The starting design was a nanobody (VHH) of 123 residues, paired with the addiction module toxin RelE from Candidatus Nomurabacteria. It could not be placed on the target with any confidence, so there was no dependable interface to read. Every structure and binding outcome here is a prediction, with no experimental measurement behind it.

Target sequence: MLECKNMEIETVNKNIDDFLKNLEPTTNARTLRIIDFLSNYNYKLGLPYSRSLHDGLFELRIIGKKQVRIIYCFYNNKIYLLHGFVKKQNKIPKKDIDLAIERKNLLI

Starting nanobody: QVQLQESGGGLVQPGGSLRLSCAASGDISNIETMGWYRQAPGHQRELVAVKIDGLPAYYTESVKGRFTISRDNARKMVYLQMNSLKPEDTAVYYCNAESITRYSGGYYYYDYWGQGTQVTVSS

Structure prediction before any mutation:
Amino acid sequence: MLECKNMEIETVNKNIDDFLKNLEPTTNARTLRIIDFLSNYNYKLGLPYSRSLHDGLFELRIIGKKQVRIIYCFYNNKIYLLHGFVKKQNKIPKKDIDLAIERKNLLI
Amino acid sequence: QVQLQESGGGLVQPGGSLRLSCAASGDISNIETMGWYRQAPGHQRELVAVKIDGLPAYYTESVKGRFTISRDNARKMVYLQMNSLKPEDTAVYYCNAESITRYSGGYYYYDYWGQGTQVTVSS
């Protein structure tokens, strides 16, 4: 079987790093597992783990006791984790989308 | 409900080979992901290999080229062929399966683990 080549994952700033570190341990472990899936499968990763949003944004979905979401994008052959939050509603709140867009624009 | 049972662990010399097997039983129709994790004493459980339906297999860097995951959906089995074993591969190996079921407005997630099988690589 042809193996996928890992794509490098970066967090855009300390805020997303701190979000990941402050997750409850079992949620953190699953989040890191799904981030590893993203690194390995990159653009091929789809539902239920990932879905496309708009404007080059994607939603990584960590389904479990807590509903963790990480908004990310592809840039310069890397994956950038832009913003993480715990989903409490069916829709991504506008504030979370706006923050991800702001952080994506800082990459340019 | 899903039950996982590993087998095939044991004691082996460096450079040797082992084949781990994991039999899945129960309500397995919604299992999309199966994989192998390992835990050495004093370390956190780490991903070794995973197979997501429809995607190529993934391997952690330290086992690439030495380990091969394969899945037999007809027999409800997942295997890990472990070649060129090294002392640092010594760990308890766990079979894992993930089941994700759609419901109105979202997904249910279930995570299943076997009991583990010991692999010891020593001279």
């Amino acid at each position: 079987m042809l193996e996928c080549k890992n794509m490098e994952i970066e967090t855009v700033n300390k805020n997303i790093d701190d979000f990941l570190k402050n997750l409850e341990p079992t949620t953190n472990a699953r989040t890191l597992r799904i981030i590893d899936f993203l690194s390995n499968y990159n653009y091929k990763l789809g539902l239920p783990y990932s879905r496309s949003l708009h404007d080059g944004l994607f939603e990584l979905r960590i389904i479990g006791k807590k509903q963790v979401r990480i908004i990310y994008c592809f840039y310069n052959n890397k994956i950038y984790l832009l913003h993480g939050f715990v989903k409490k509603q069916n829709k991504i709140p506008k504030k979370d989308i706006d923050l991800a867009i702001e952080r994506k624009n800082l990459l340019i | 409900q899903v039950q996982l049972q590993e087998s095939g662990g044991g004691l082996v010399q460096p450079g040797g080979s082992l084949r781990l097997s994991c039999a899945a039983s129960g309500d397995i129709s919604n299992i999309e992901t199966m994989g192998w994790y390992r835990q050495a004493p004093g370390h956190q459980r780490e991903l070794v290999a995973v197979k997501i339906d429809g995607l190529p297999a993934y391997y952690t860097e330290s086992v690439k080229g030495r380990f091969t995951i394969s899945r037999d959906n007809a027999r409800k089995m997942v295997y890990l062929q472990m070649n060129s074993l090294k002392p640092e591969d010594t760990a308890v190996y766990y079979c894992n399966a993930e089941s994700i079921t759609r419901y109105s407005g979202g997904y249910y997630y279930y995570d299943y683990w076997g009991q583990g099988t010991q692999v010891t690589v020593s001279s």

Residues are numbered sequentially along each chain, without an antibody numbering scheme. Each variant was made from the best design so far and compared with it. Target residues are labelled as such, and all others belong to the binder.

In the T33S variant, predicted recognition of the target was poorer than in the starting design. The replacement removed a methyl group from this CDR1 residue while keeping its hydroxyl. Neither version had a reliable pose, so no contact could explain the difference, and T33 stayed.

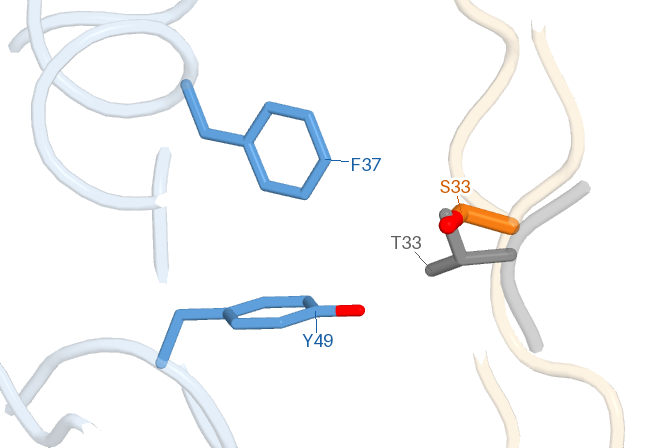
T33S near target F37 and Y49, with the old side chain gray, the new one orange and the target's residues blue. Here and below, any dashes link polar atoms that lie close in one sampled model; some don't hold up in repeat predictions, and the text doesn't count them.

Where Y107E and Y109M were made together in CDR3, the binder's predicted affinity climbed, and a credible pose emerged. E107 formed a salt bridge with target R61, lay against target I63 and hydrogen bonded through its backbone to target Q67. M109 nestled among target P48, Y49 and I63, making a backbone-to-backbone hydrogen bond with the last of these. An acid facing an arginine and a flexible nonpolar chain in a hydrophobic patch both made chemical sense, though their shares of the gain could not be separated. Both were carried forward.

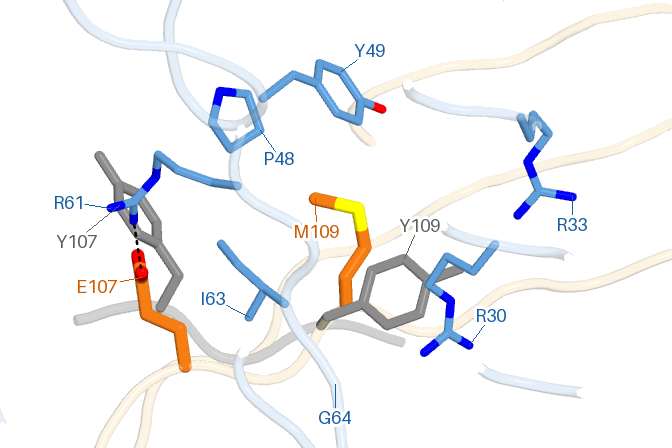
Y107E and Y109M with target R30, R33, P48, Y49, R61, I63 and G64.

For E98F, also in CDR3, predicted binding went sharply downward. E98 had made a salt bridge with target R33, on a helix, and a hydrogen bond with target Y49, on a loop. Phenylalanine could supply neither, and the binder no longer had a dependable position. The carboxylate probably served as an anchor between those two parts of the target, and it was retained.

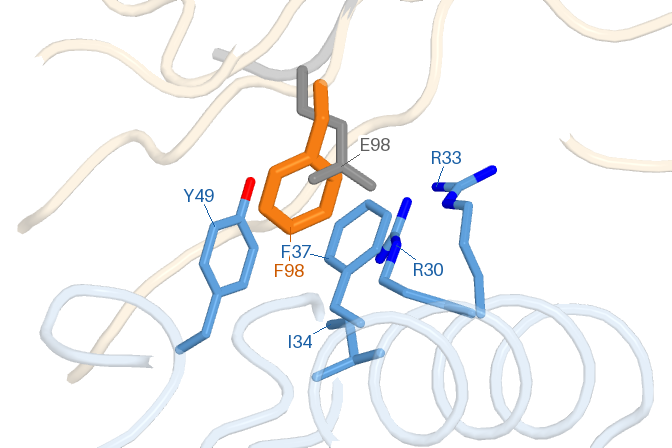
E98F, overlaid on the earlier design's pose, with target R30, R33, I34, F37 and Y49.

The model estimated that Y58W, in CDR2, greatly diminished binding. Y58 had rested against the helical target residues N40 and Y41, hydrogen bonding to the first through its side chain and to the second through its backbone. With tryptophan the pose became uncertain. The larger double ring may have been too bulky there, or unable to offer a polar group at the necessary angle. It was dropped.

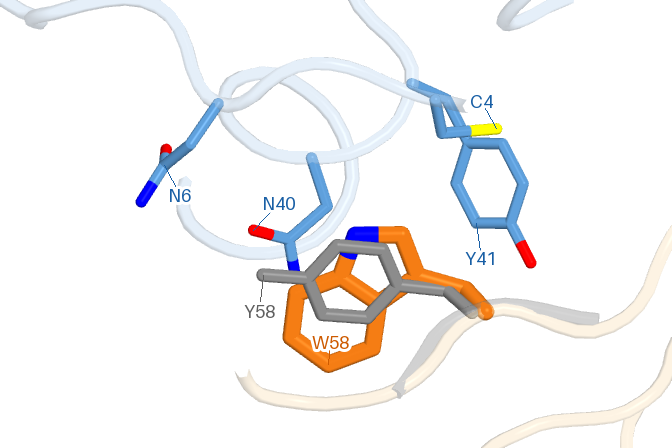
Y58W, overlaid on the earlier design's pose, with target C4, N6, N40 and Y41.

With I52V and Y58W together, the binder was predicted to hold the target far less firmly. I52, in CDR2, had sat against three aromatic target residues, F37, Y41 and Y49, and valine offered them one carbon less. The variant could not be placed reliably, but Y58W alone had already done that much, so the effect of I52V remained unknown. Neither was kept.

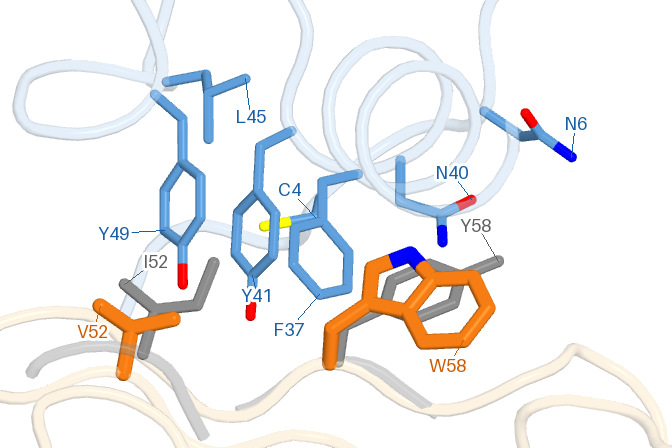
I52V and Y58W, overlaid on the earlier design's pose, with target C4, N6, F37, N40, Y41, L45 and Y49.

In the Y58H variant, modelled recognition of the target improved over the best design so far. Histidine preserved what tyrosine had done: the hydrogen bond to target N40, the close contact with target N40 and Y41, and the backbone hydrogen bond to target Y41. The contacts alone therefore did not explain the gain. Taken with the tryptophan result, it suggested that a compact, polar ring fitted this site more comfortably than a large one. H58 was adopted.

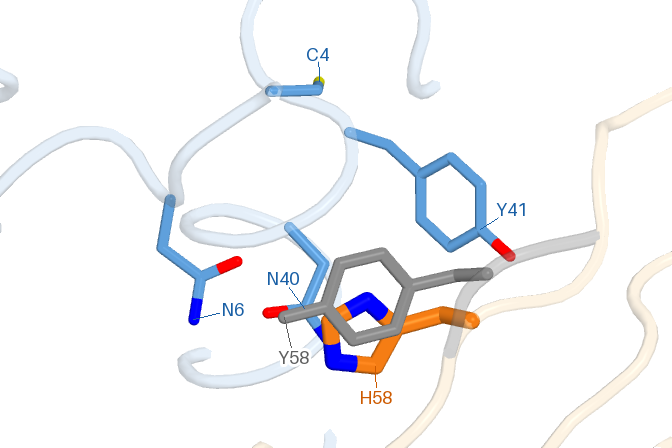
Y58H with target C4, N6, N40 and Y41.

When T33G and A57R were combined, predicted affinity fell steeply. In the posed design, T33 had a hydrogen bond to target Y49, which glycine had no side chain to make. A57, in CDR2, had only grazed target Y41, and arginine brought length and charge to a spot beside the N40 and Y41 face of the target. Either change could have caused the loss of a clear pose, and both were discarded.

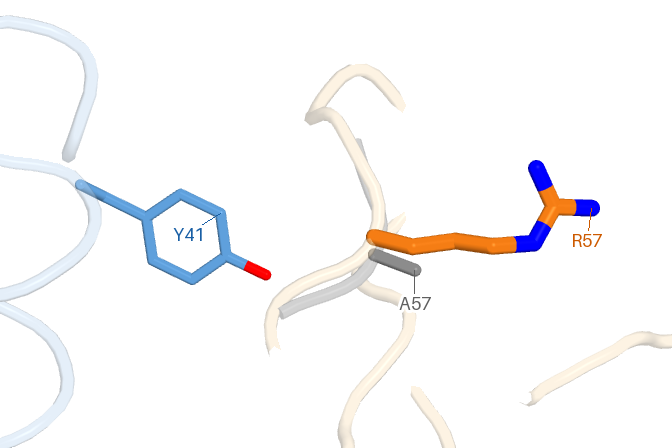
A57R beside target Y41.

The pairing of V50L and M109F sent predicted binding strongly downward. V50, in CDR2, had leaned on target F37, while M109 lay among target P48, Y49 and I63 and had a backbone hydrogen bond to target R30. Both replacements stayed hydrophobic but added bulk, and no trustworthy pose remained. Crowding at one or both sites was a plausible cause, and V50 and M109 stayed.

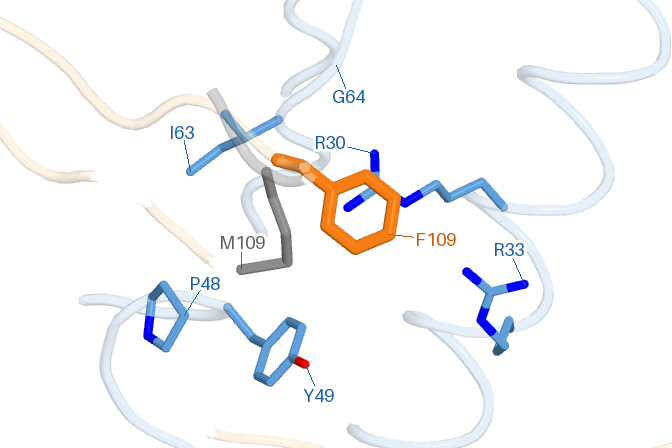
M109F, overlaid on the earlier design's pose, with target R30, R33, P48, Y49, I63 and G64.

By the model's estimate, E32I boosted binding. The CDR1 glutamate had touched target P48, whereas isoleucine lay against both target P48 and Y49, and E98 also gained close contact with target Y49. A proline and a tyrosine ring present a largely nonpolar surface, which probably suited a branched hydrocarbon better than a charge that had no partner. I32 joined the design.

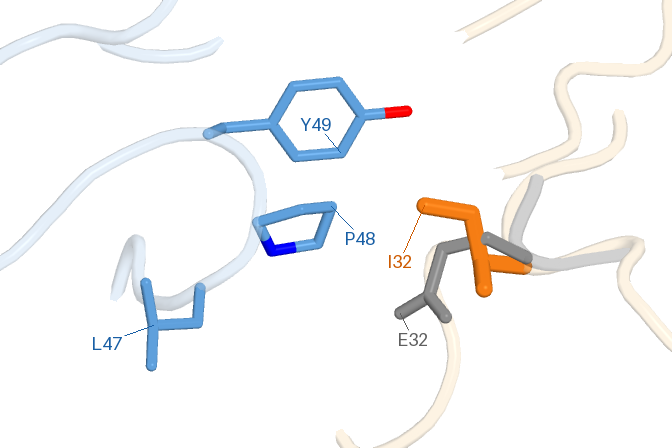
E32I with target L47, P48 and Y49.

With T33D and L55P, the binder was expected to grip the target much less firmly. T33 had been hydrogen bonded to target Y49, and L55, in CDR2, had rested on target Y41 and K44. Aspartate put a charge near aromatic rings, while proline shortened the side chain and constrained the loop's backbone. The pose became unreliable, with no way to tell which replacement was responsible, and neither went forward.

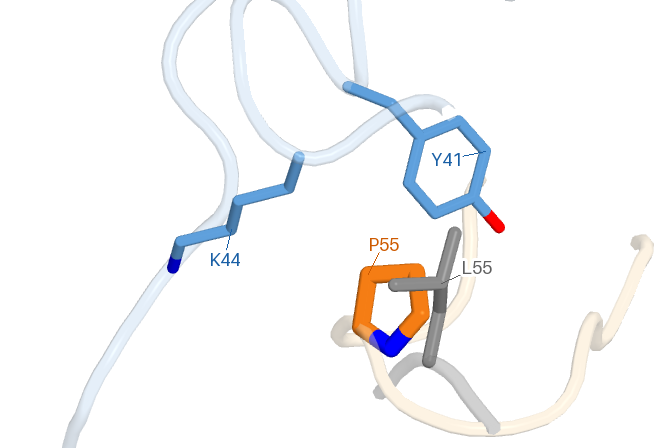
L55P with target Y41 and K44.

In the variant with I32T and E107D, predicted recognition was poorer than in the best design so far. T32 only brushed target P48 and Y49, where isoleucine had made full contact. D107 lost both the salt bridge to target R61 and the backbone hydrogen bond to target Q67, merely skimming target I63 and Q67. Aspartate kept the charge but was one carbon shorter, so it apparently lacked the reach. Both sites lost contact, and the pair was set aside.

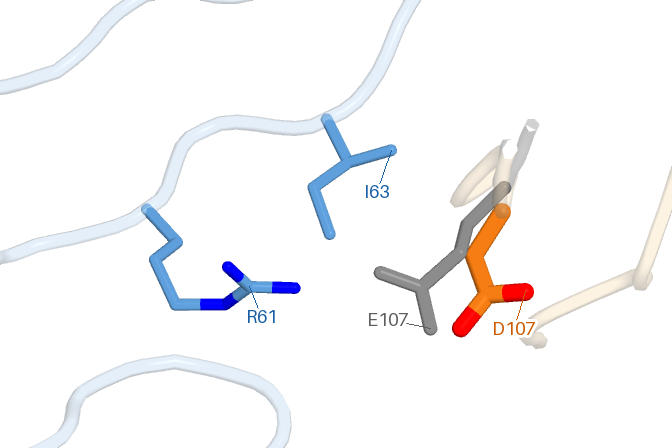
E107D with target R61 and I63.

Where I32G and M109V were made, computed affinity slipped. Glycine kept no consistent contact with the target in place of isoleucine's with target P48 and Y49. Valine still reached target I63, but lost methionine's contacts with target P48 and Y49 and the backbone hydrogen bonds to target R30 and I63. Together the smaller residues left the P48 and Y49 patch of the target less covered, which likely accounted for the decline. I32 and M109 remained.

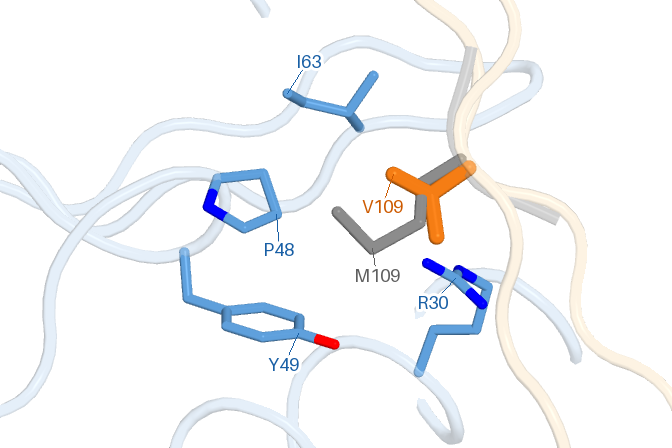
M109V with target R30, P48, Y49 and I63.

For I100F with T101R, both in CDR3, the predicted direction was upward. I100 had touched target P48, and the larger phenylalanine spanned target P48 and I63. Position 101 had no lasting target contact as either threonine or arginine. The gain came even though Y108 lost contact with target G64 and M109 lost its backbone pairing with target I63. Wider hydrophobic coverage by F100 was the visible explanation, although an indirect effect of R101 could not be excluded. Both were carried forward.

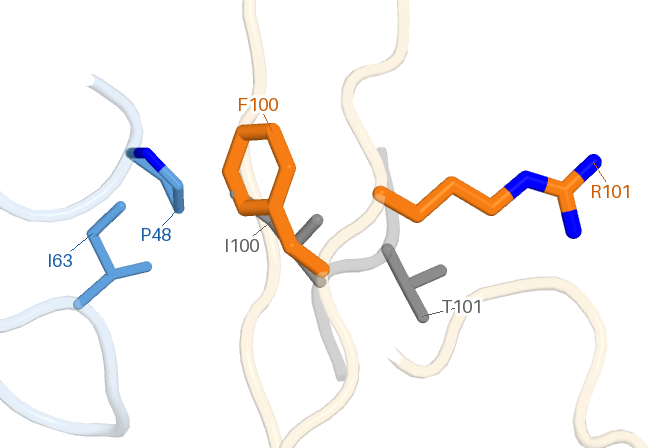
I100F and T101R with target P48 and I63.

The model estimated that G105Y with M109I, both in CDR3, diminished binding. Y105 made only glancing contact with target N90, where glycine had made no stable contact. I109 met the same target residues as methionine, P48, Y49 and I63, but E98 lost its close contact with target Y49 and F100 lost target I63. Either a branched residue at 109 or the loss of glycine's flexibility may have nudged the loop out of place. The pair was not kept.

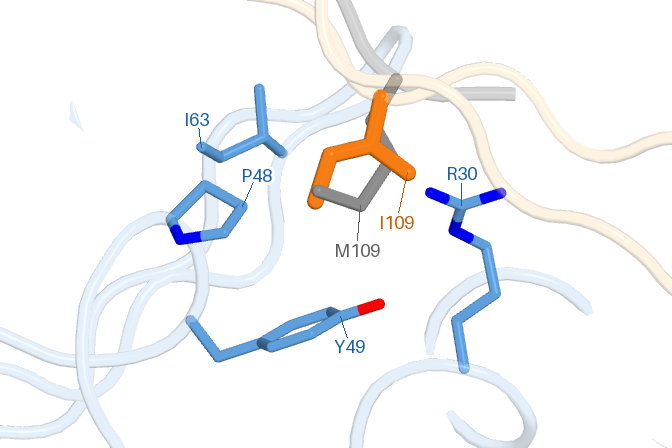
M109I with target R30, P48, Y49 and I63.

With I28T, the binder was predicted to hold the target about as firmly as before. This CDR1 position had no persistent target contact with either side chain, which fitted its indifference to a more polar residue. With nothing gained, I28 stayed.

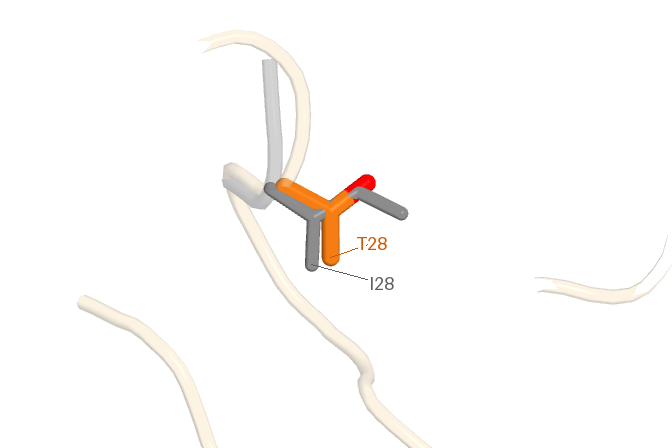
I28T, with no target residue close enough to be drawn.

In the variant carrying M34V and D111Y, predicted recognition improved over the best design so far. Position 34, in CDR1, made no regular target contact before or after. D111, in CDR3, had formed salt bridges with target R30 and R33. Tyrosine gave those up, lying against target R30 and hydrogen bonding to the backbone of target I63, while E98 lost its close contact with target Y49. Exposed salt bridges can be worth little in water, so a ring against arginine plus a hydrogen bond may have been the better trade. V34 could also have contributed from within the nanobody, and both were adopted.

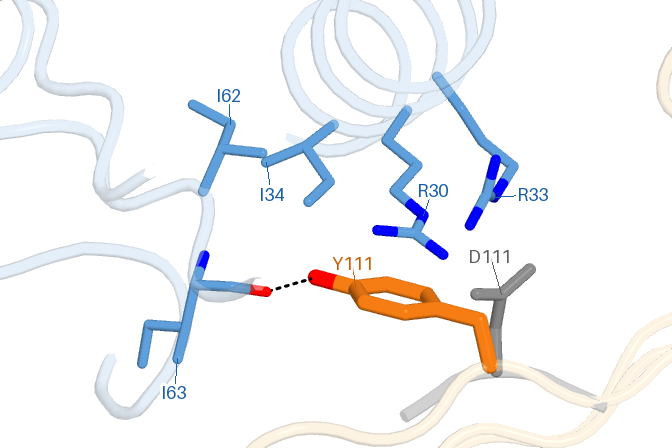
D111Y with target R30, R33, I34, I62 and I63.

Where I52P and A57S were introduced in CDR2, the expected affinity dropped. Proline kept contact with target Y41 but lost target F37 and Y49, which isoleucine had also reached. Serine at 57 just grazed target Y41, as alanine had. The thinner contact with the aromatic cluster was the likelier cause, though it was not tested separately, and both replacements were dropped.

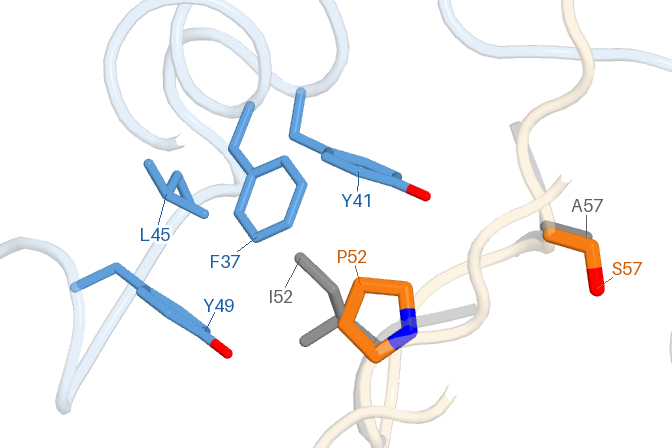
I52P and A57S with target F37, Y41, L45 and Y49.

P56I together with Y108F turned predicted binding steeply downward. P56, in CDR2, had hydrogen bonded through its backbone to target Y41, while Y108, in CDR3, had only lightly touched target I63. The variant could not be positioned with confidence. Proline may have held its loop in shape for that hydrogen bond, but the loss of the tyrosine hydroxyl could not be ruled out. Neither change was retained.

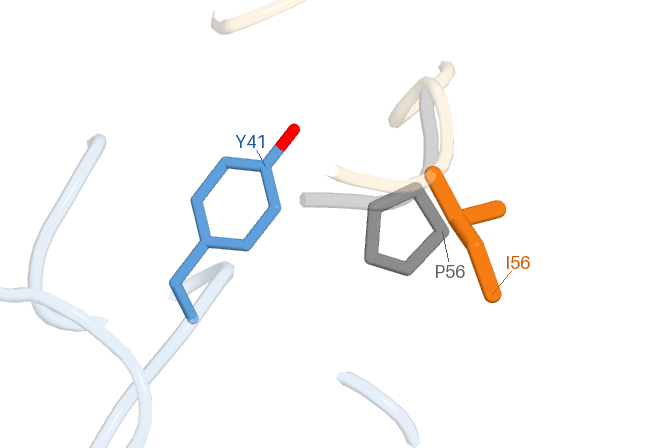
P56I, overlaid on the earlier design's pose, beside target Y41.

According to the model, L55I greatly diminished binding. Leucine had lain against target Y41 and K44, whereas isoleucine met target I34 and Y49 in a shifted pose. The two side chains are equal in size, but isoleucine branches next to the backbone, which may have been incompatible with the original CDR2 arrangement. L55 stayed.

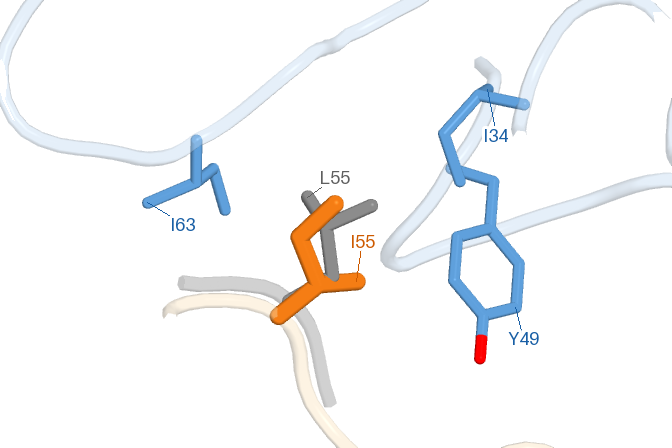
L55I, with the old binder overlaid on the new pose, near target I34, Y49 and I63.

The best design overall was the one reached with M34V and D111Y, which also carried E32I, Y58H, I100F, T101R, Y107E and Y109M. Its predicted binding was far better than that of the start, and its interface was modelled with confidence. In that model H58 also hydrogen bonded to target N6, framework Y37 rested against target R33, and T33 and V50 both met target F37.

Final nanobody: QVQLQESGGGLVQPGGSLRLSCAASGDISNIITVGWYRQAPGHQRELVAVKIDGLPAHYTESVKGRFTISRDNARKMVYLQMNSLKPEDTAVYYCNAESFRRYSGGEYMYYYWGQGTQVTVSS

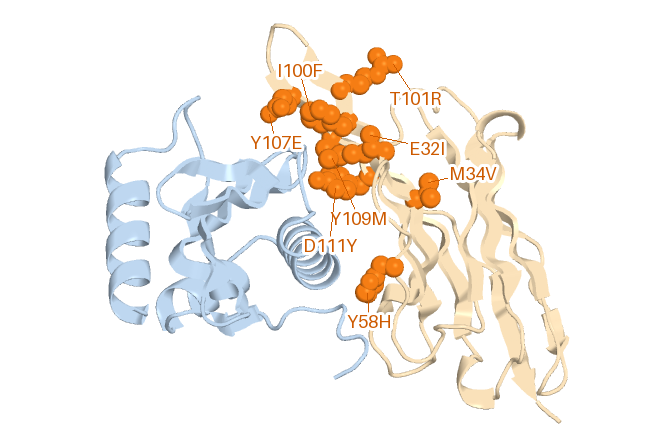
The whole final complex, with the target pale blue, the binder pale orange and the side chains that differ from the start as orange spheres.

The predictions favored a binder that covered two neighbouring nonpolar areas of this target. The patch at target P48, Y49 and I63 suited isoleucine at 32, phenylalanine at 100 and flexible, unbranched methionine at 109. The aromatic face at target F37, Y41 and Y49 suited V50, I52 and L55, with P56 offering its backbone to target Y41. Around these, the favored polar partners were glutamate at 98 for target R33 and Y49, glutamate at 107 for target R61, threonine at 33 for target Y49, histidine at 58 for target N40 and N6, and tyrosine at 111 for target R30 and the backbone of target I63.

The clearest things to avoid, each predicted to be very costly on its own, were phenylalanine in place of the acid at 98, tryptophan at 58 and isoleucine at 55. Serine at 33 was also disfavored, though only before a pose had emerged. Paired replacements argued more tentatively against small residues at 32, a shorter acid at 107, proline at 52 or 55, and disturbing V50, P56 or M109. Overall, the predictions favored nonpolar side chains closely matched in shape to the target, bordered by polar groups long enough to reach their partners.